Designing a minibinder for ribosomal-protein-S18p-alanine acetyltransferase

A tryptophan on a beta strand is the landmark of this site, offering a broad, flat ring for a binder to cover. The target is ribosomal-protein-S18p-alanine acetyltransferase from uncultured Candidatus Thioglobus sp., and the binder has 68 residues. All structures and binding outcomes here come from computation, not measurement.

Target sequence: MAIKFRKATDDDINALHQLDQLSDSEHHWKLDFFSKNKILLAVIDREIAGFLAYQLSDVVEILRISTHPVFHRQGVASALIEQLKQHTLPIWLEVRAGNGRAYGLYKKLNFKETGIRKKYYSDGEDAKIMLFK

Starting binder: SEEHRRRQAEKFRAYLRSIAGESADERLLQEAAERELAALRGERPSPDDPGFLVNPGSERVFYPEELQ

Predicted structure:
Amino acid sequence: MAIKFRKATDDDINALHQLDQLSDSEHHWKLDFFSKNKILLAVIDREIAGFLAYQLSDVVEILRISTHPVFHRQGVASALIEQLKQHTLPIWLEVRAGNGRAYGLYKKLNFKETGIRKKYYSDGEDAKIMLFK
Amino acid sequence: SEEHRRRQAEKFRAYLRSIAGESADERLLQEAAERELAALRGERPSPDDPGFLVNPGSERVFYPEELQ
């Protein structure tokens, strides 16, 4: 089935919160964070397959990507990121240094590592800074 | 220290300016620097808000080759 995209509305917030609870992340966003950011949805068969939260200005900042476990390995995260490239703006992000899966995905999508944020996370882990330009 | 936080916010502003290029909007860059400074001030983000988990002593180091 084709992946369709749409912007989240307030009606989607509870579903996004529930989807985020299913993600592999050790920490999950609270409800109010979903209303504070732009969120792109990936939809398969009328189901929310994943989301990408971001900030949009002169650049795009990716804040979070979650994919529903039922839709893993169907290219949902890649498709969401590819949609952001349509803004024709630089895209940057910070990712846990130890998250090799995410790092590999961004490299495959032509992001380059441009820096590090030392001990950014509360557990002392560094974040890698990556840029698509 | 507050001076350290301000220095880190200015580094962040400069990074955003460098990647936005000639079309960079100084007003938006100032807003981003202010958000960064607020995040760095004396606060550990809640474990329930990982998008804002900021270690107050955290420092960004940008690789020169990737920025030129």

At the start, the binder's first helix sets Phe12, Tyr15, Leu16 and Ile19 against target Trp92. Its second helix contacts target Arg117, a long loop passes target Tyr120, and a short strand pairs with the target backbone from Thr114 to Lys118. Each step alters the working design, the best so far, and is compared with it.

Step 1 combines A24V, D25E and R60K, and predicted binding is far weaker. Originally, binder loop residues Ala24 and Asp25 lie by target Asp58, while Arg60 on the strand forms a salt bridge with target Glu94. The variant cannot be placed reliably, so although every charge is preserved, its contacts cannot tell us what fails.

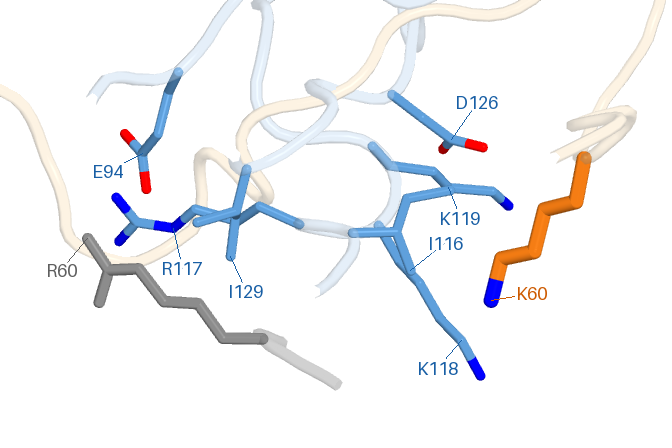
R60K laid onto the earlier pose near target Glu94, Arg117 and Ile129, with the old side chain gray, the new one orange and target residues blue. The close-ups each come from a single predicted structure, whose polar contacts are dashed; a bond that most other predictions lack is treated as absent in the text.

Step 2 makes R60W alone, which is predicted to strengthen binding. Binder Arg60 pairs with target Glu94 but also sits near the positive target Arg117. Tryptophan gives up the salt bridge and keeps the packing on target Arg117 and Ile129, so a large neutral ring probably helps by covering this patch without repulsion. Binder Phe52 and Leu67 also gain contact with target Tyr120 and Thr114, respectively. R60W is carried forward.

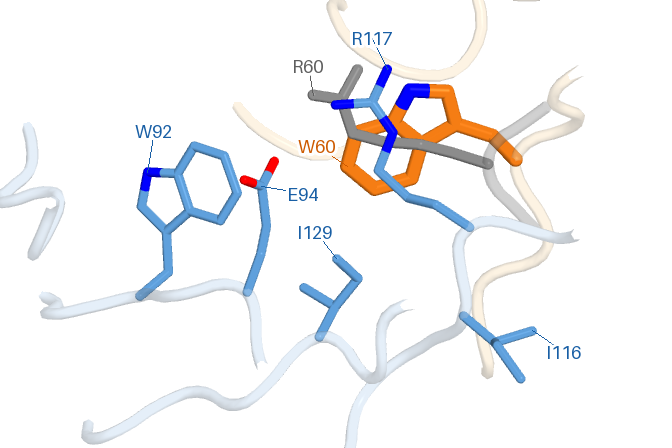
R60W among target Trp92, Glu94, Arg117 and Ile129.

Step 3, P50E, scores level with the working design. In the binder's long loop, Pro50 now rests on target Lys30. Glutamate might be expected to pair with that lysine, but it finds no lasting partner. Proline stays.

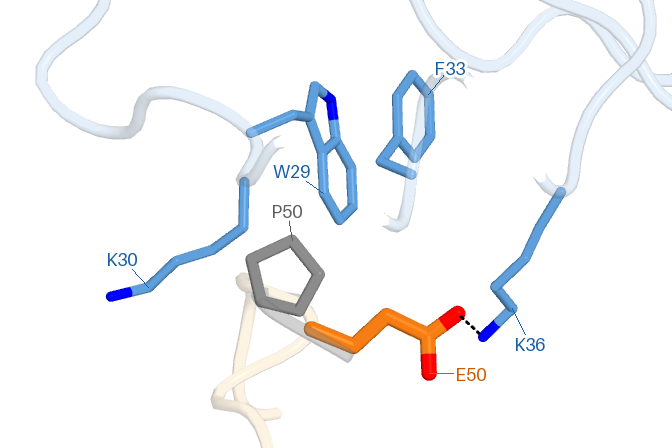
P50E beside target Trp29 and Lys30.

Step 4 brings E36I, F52M and F62N, and the result is expected to be a much weaker binder. It removes the helix charge that pairs with target Arg117, the loop ring lying on target Tyr120 and Tyr121, and a strand ring that grazes target Thr114. No dependable complex emerges, and the three losses cannot be separated.

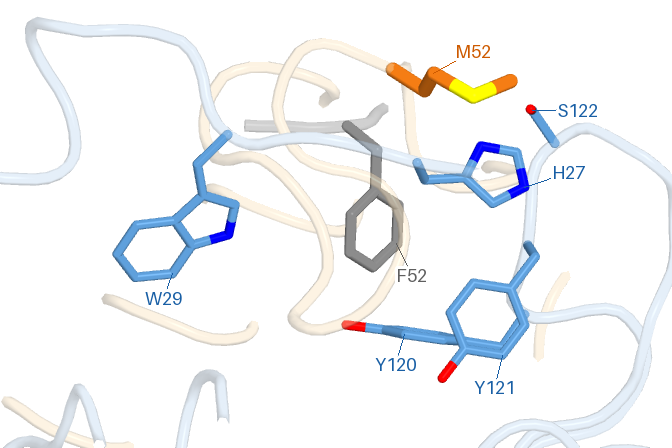
F52M near target His27, Tyr120 and Tyr121.

In step 5, Y63N leaves predicted binding about the same. Tyr63 on the binder's strand hydrogen-bonds to target Glu113, lies along target Glu113 to Gly115 and pairs with the backbone of target Thr114. Asparagine only brushes that threonine. The contacts do not explain why so much loss costs so little, and the change is not kept.

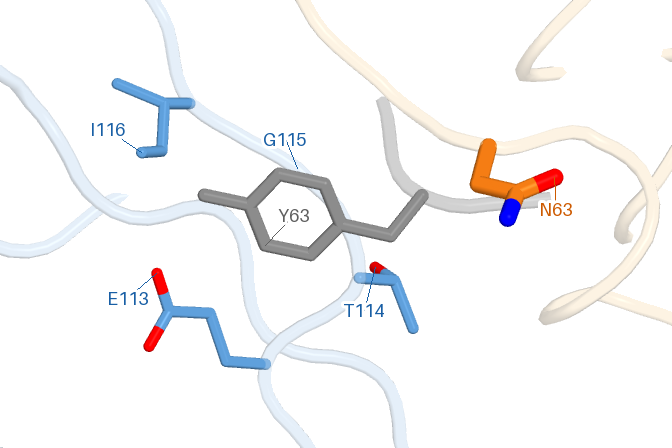
Y63N alongside target Glu113, Thr114 and Gly115.

Step 6 tries E36K, F52H and F62Y, and scores about even with the working design. The binder shifts, and its Lys36 pairs with target Glu94 while sitting near the like charge of target Arg117. Binder Tyr62 hydrogen-bonds to that arginine, and His52 trades the target tyrosines for Ser122. New contacts may offset the lost ones, but none of the changes is adopted.

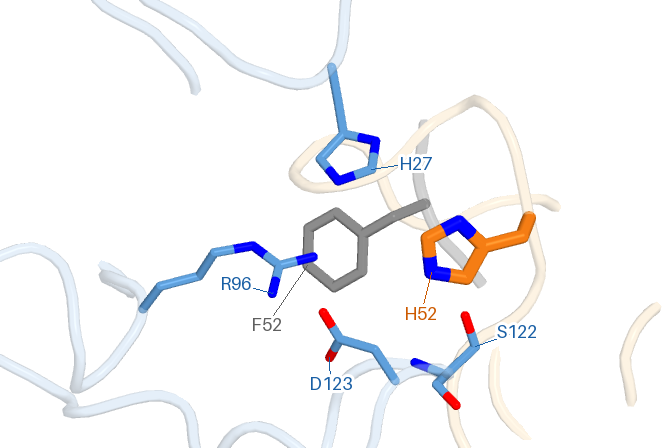
F52H near target His27, Arg96 and Ser122, with the old binder laid onto the new pose.

Step 7, with Y15Q, V61L and Y63I, scores far below the working design. Binder Tyr15 normally reaches from the first helix across target Trp92, Thr114 and Ile129, while Val61 and Tyr63 belong to the paired strand. The variant has no trustworthy placement. Since position 63 tolerates asparagine, the other changes are tempting suspects, but neither is isolated.

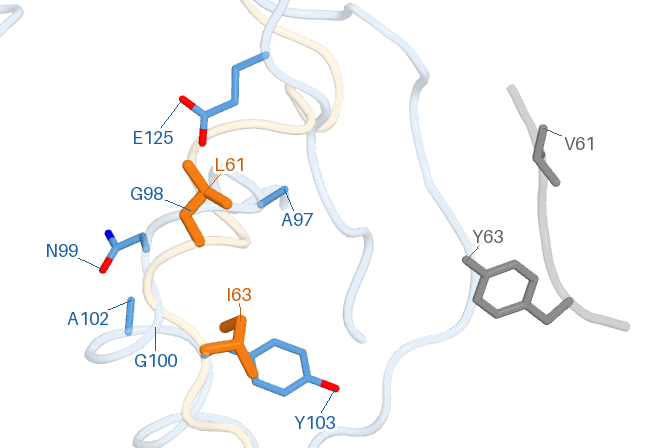
Y63I and V61L laid onto the earlier pose, with target Ala97, Asn99, Tyr103 and Glu125 drawn.

Step 8 pairs Y15F with D25N, and predicted binding is essentially unchanged. Binder Phe15 covers the same target residues as tyrosine without the hydrogen bond to target Thr114, suggesting that the ring matters more than the hydroxyl. Binder Asn25 still bonds to target Asp58 through its backbone, which needs no particular side chain. The working design stands.

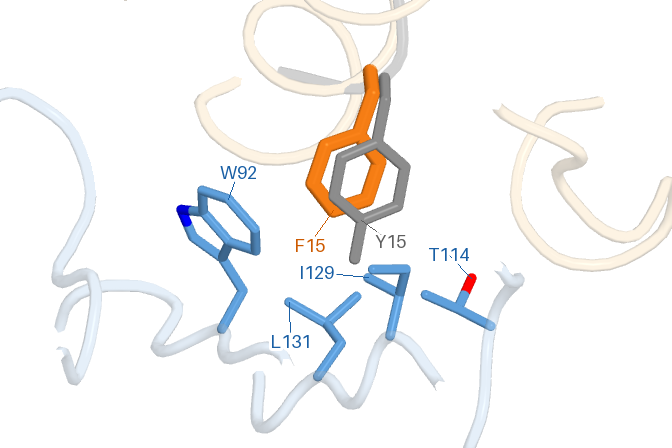
Y15F against target Trp92, Thr114 and Ile129.

Step 9 joins E36A to P50E and is predicted to weaken binding. Binder Ala36 has a backbone hydrogen bond to target Arg117 in place of the salt bridge, Glu50 only skims target His27, and binder Tyr15 and Ile19 come off target Trp92. Because P50E alone is neutral, the alanine, or its combination with Glu50, is the likely cause.

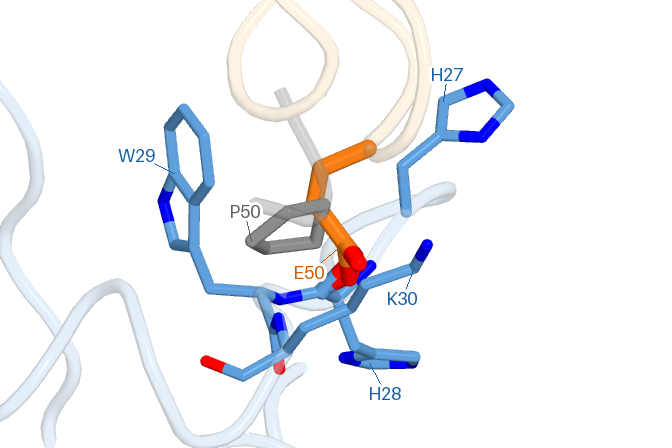
P50E near target His27, Trp29 and Lys30, with the old binder laid onto the new pose.

Step 10 introduces D48N, G51I and E66Q, with no real change in predicted binding. Neutralizing binder Asp48 removes a like-charge encounter with target Asp32. However, Ile51 in the same loop finds nothing steady to hold, and Gln66 in the binder's tail loses target Lys112 and Thr114. These effects may cancel or may all be small, and the set is dropped.

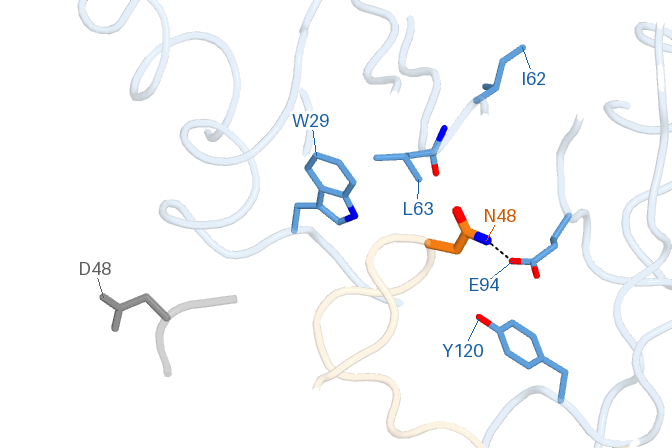
D48N with target Trp29, Leu63 and Tyr120, the old binder laid onto the new pose.

Step 11 swaps neighbours through F52L and L53F, and scores on a par with the working design. Binder Leu52 lies against target His27 instead of Tyr120 and Tyr121, and the relocated ring at 53 only grazes those tyrosines. A ring at 52 appears dispensable here, but the swap is not retained.

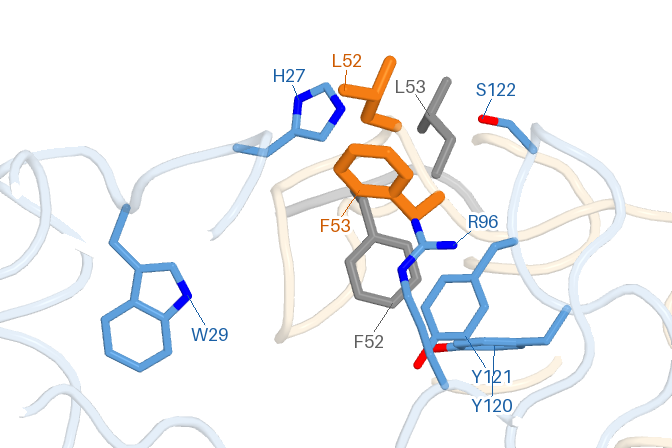
F52L and L53F near target His27, Tyr120, Tyr121 and Ser122.

Step 12 makes S23H, F52I and N55W, and predicted binding is weaker. Binder Asn55 hydrogen-bonds to the backbone of target Lys119 and pairs backbones with target Tyr120, whereas tryptophan merely leans on the lysine. In the binder's loops, His23 reaches target Leu89 and Ile52 moves to target His27 and Ser122. The lost hydrogen bonds are a plausible cause, though not an isolated one.

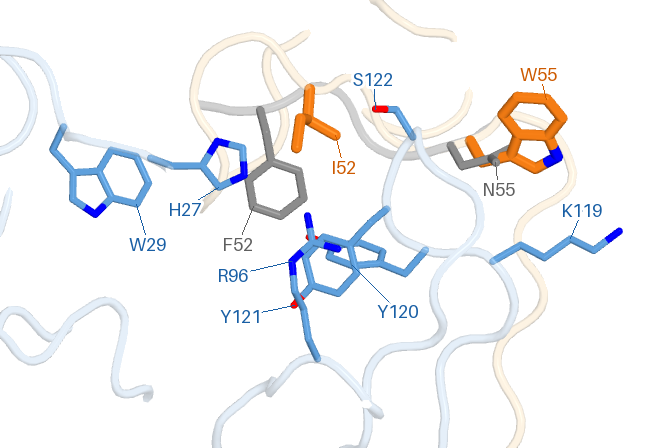
F52I and N55W around target His27, Lys119, Tyr120 and Ser122.

Step 13, combining A20L, P50E and E66D, scores below the working design. Leu20 on the binder's first helix presses on target Asp58 and Val59, but binder Tyr15, Leu16 and Ile19 all lose target Trp92. The bulkier residue may lever the helix away. Binder Glu50 and Asp66 also make only faint contact, so the blame is uncertain.

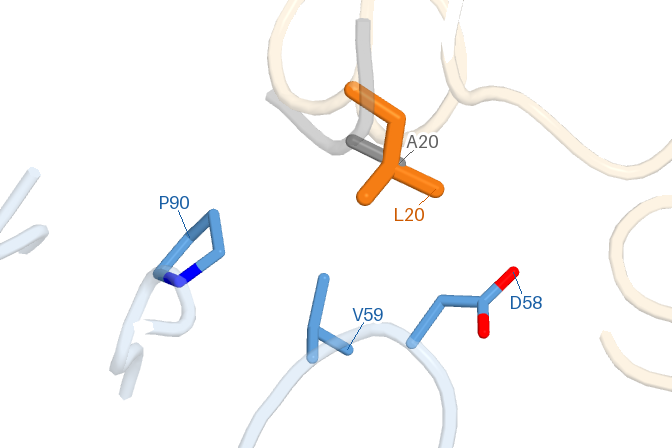
A20L next to target Asp58, Val59 and Pro90.

Step 14 applies D25I, V61E and E66D, which are predicted to weaken binding greatly. Binder Val61 pairs with the backbone of target Ile116 and nestles against it and target Lys118. Glutamate is charged and less inclined to form a strand, so it could upset this pairing. With two accompanying changes and no credible model of the complex, that remains a guess.

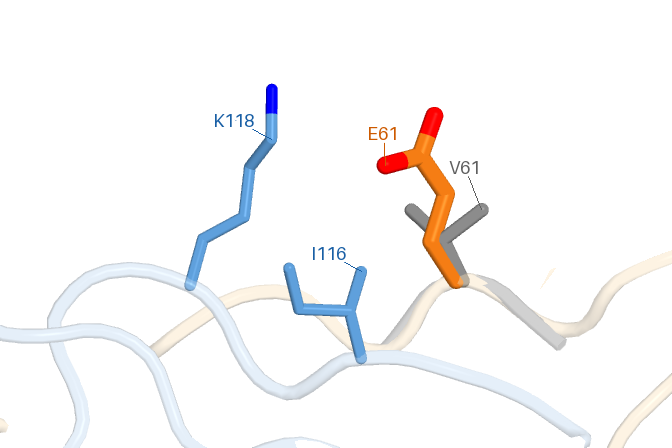
V61E beside target Ile116 and Lys118.

Step 15 makes V54P and S58T, and the variant is expected to be a stronger binder. Both sit in the loop leading into the binder's strand. Pro54 keeps valine's contact with target Tyr120, while Thr58 preserves the hydrogen bond to the backbone of target Lys118 and adds packing on the same tyrosine. The extra methyl group, a stiffer loop or both may be responsible. Both changes join the working design.

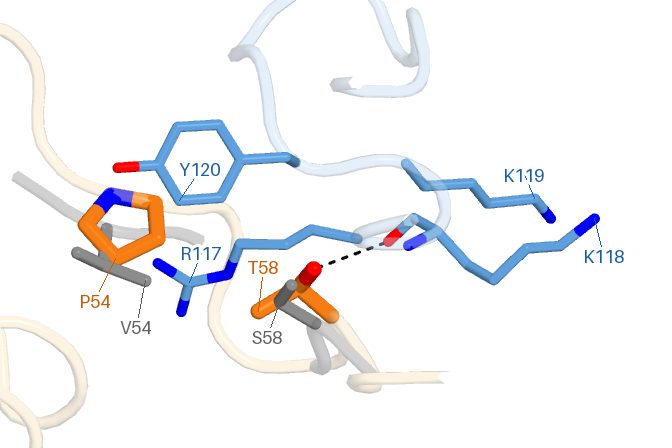
S58T and V54P around target Lys118, Lys119 and Tyr120.

With P54L and E66R in step 16, predicted binding is weaker. Binder Leu54 still meets target Tyr120, and Arg66 adds hydrogen bonds to target Lys112 and Glu113. Yet binder Tyr63 loses its bond to that glutamate, and Trp60 loses the contact it now has with target Trp92. Those losses, or a looser loop, may outweigh the new bonds.

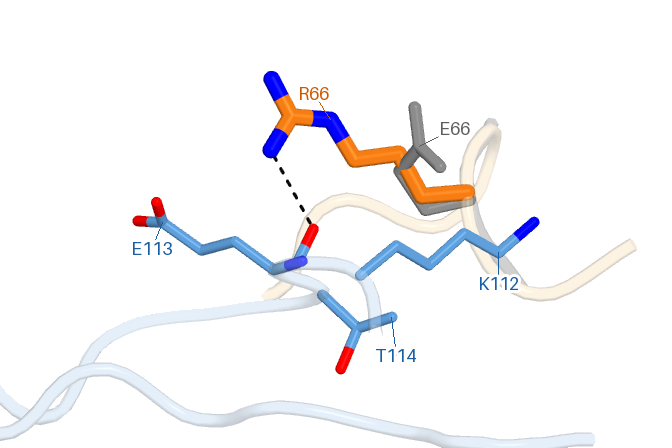
E66R near target Lys112, Glu113 and Thr114.

Step 17 tries L16I, D25Q and L28Q, and scores much like the working design. Binder Ile16 stays on target Trp92, and Gln25 keeps the backbone bond to target Asp58. Gln28 on the binder's second helix adds contacts with target Ser57 and Asp58, perhaps worth little because glutamine bonds equally well to water. Nothing is carried forward.

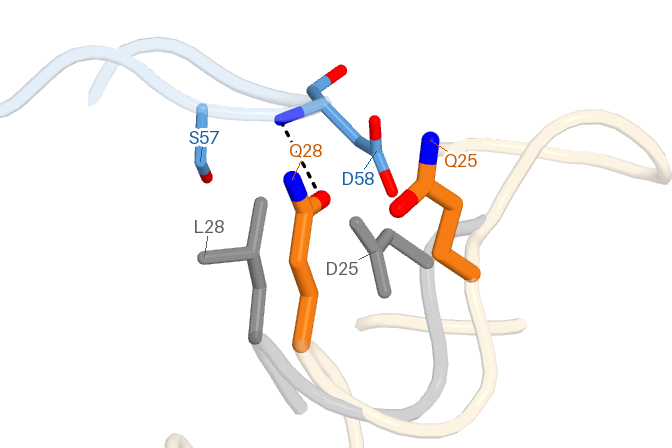
L28Q and D25Q beside target Ser57 and Asp58.

Step 18 brings A20T, S46P and L53P, and scores above the working design. Binder Thr20 settles on target Asp58, Pro46 lands on target Tyr120 and Tyr121, and Pro53 just skims target Ser122. Binder Asp48 gains a salt bridge with target Arg64 and a backbone bond to Arg96, while binder Asp25 lets go of target Asp58. The prolines may favor a better-fitting loop shape, though no single change can be credited. All three are kept.

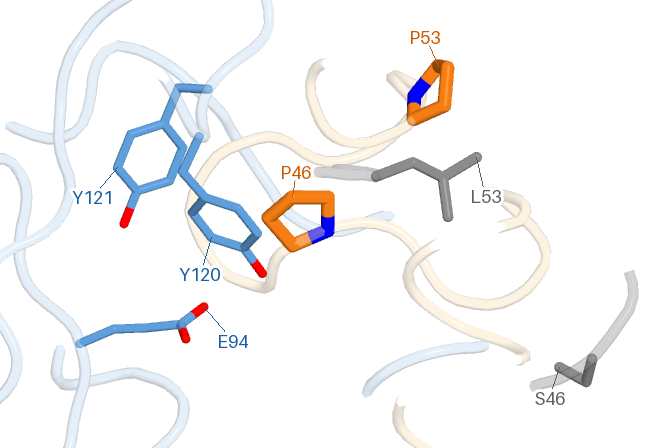
S46P and L53P near target Glu94, Tyr120 and Tyr121, with the old binder laid onto the new pose.

Step 19 combines T20D, N55M and W60Q, and predicted binding is far weaker. The changes put an acid where the binder meets target Asp58, remove the amide that bonds to the backbone of target Lys119, and strip the ring from target Trp92, Arg117 and Ile129. Any of these could hurt, and no reliable structure is available to distinguish them.

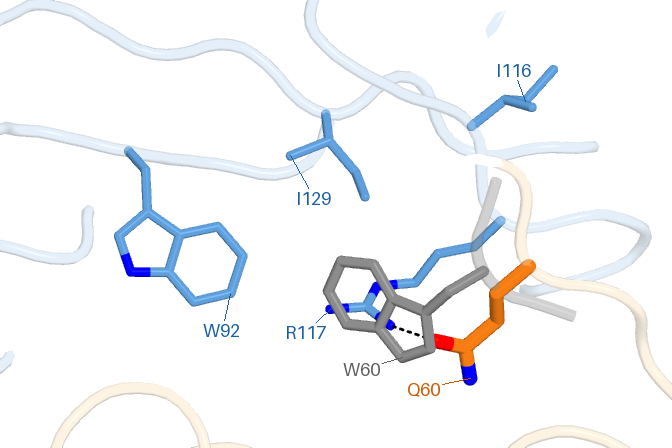
W60Q among target Trp92, Arg117 and Ile129.

The best design overall comes from step 18 and carries A20T, S46P, L53P, V54P, S58T and R60W. It is expected to be a much stronger binder than the start, and its interface is modelled with confidence.

Final binder: SEEHRRRQAEKFRAYLRSITGESADERLLQEAAERELAALRGERPPPDDPGFPPNPGTEWVFYPEELQ

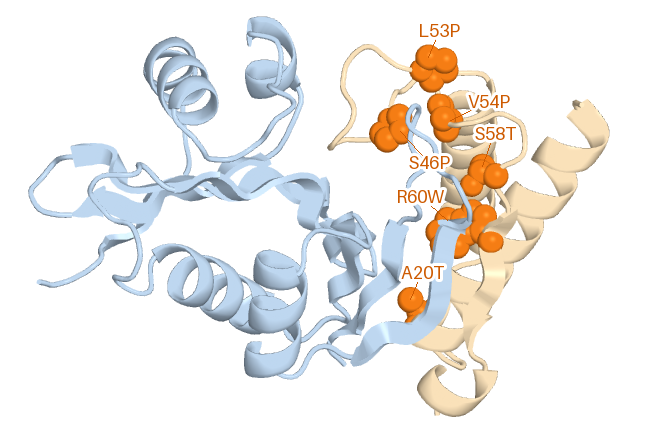
The whole final complex, with the target pale blue, the binder pale orange and side chains that differ from the start as orange spheres.

Against this target, the predictions favor hydrophobic cover around target Trp92 and Ile129, supplied by binder Phe12, a ring at 15, Ile19 and Trp60, the only improvement traced to a single change. They favor a paired strand with valine at binder position 61, led in by Asn55 and Thr58, whose small polar side chains bond to the target backbone. They also favor a proline-rich loop over target Tyr120 and Tyr121. In the final model, that loop presents binder Asp48 to target Arg64 and Arg96, and binder Asp49 to the latter, while binder Glu36 pairs with target Arg117.

Binder positions 25, 50, 52 and 63 each tolerate at least one substitution. The changes to be wary of, all seen only in combinations, are leucine or aspartate at 20, alanine or isoleucine at 36, giving up Pro54 or Asn55, replacing Val61, and losing the ring at 15 or 60. Several variants gain contacts at the edges while losing some on target Trp92, and each of them is predicted to bind more weakly.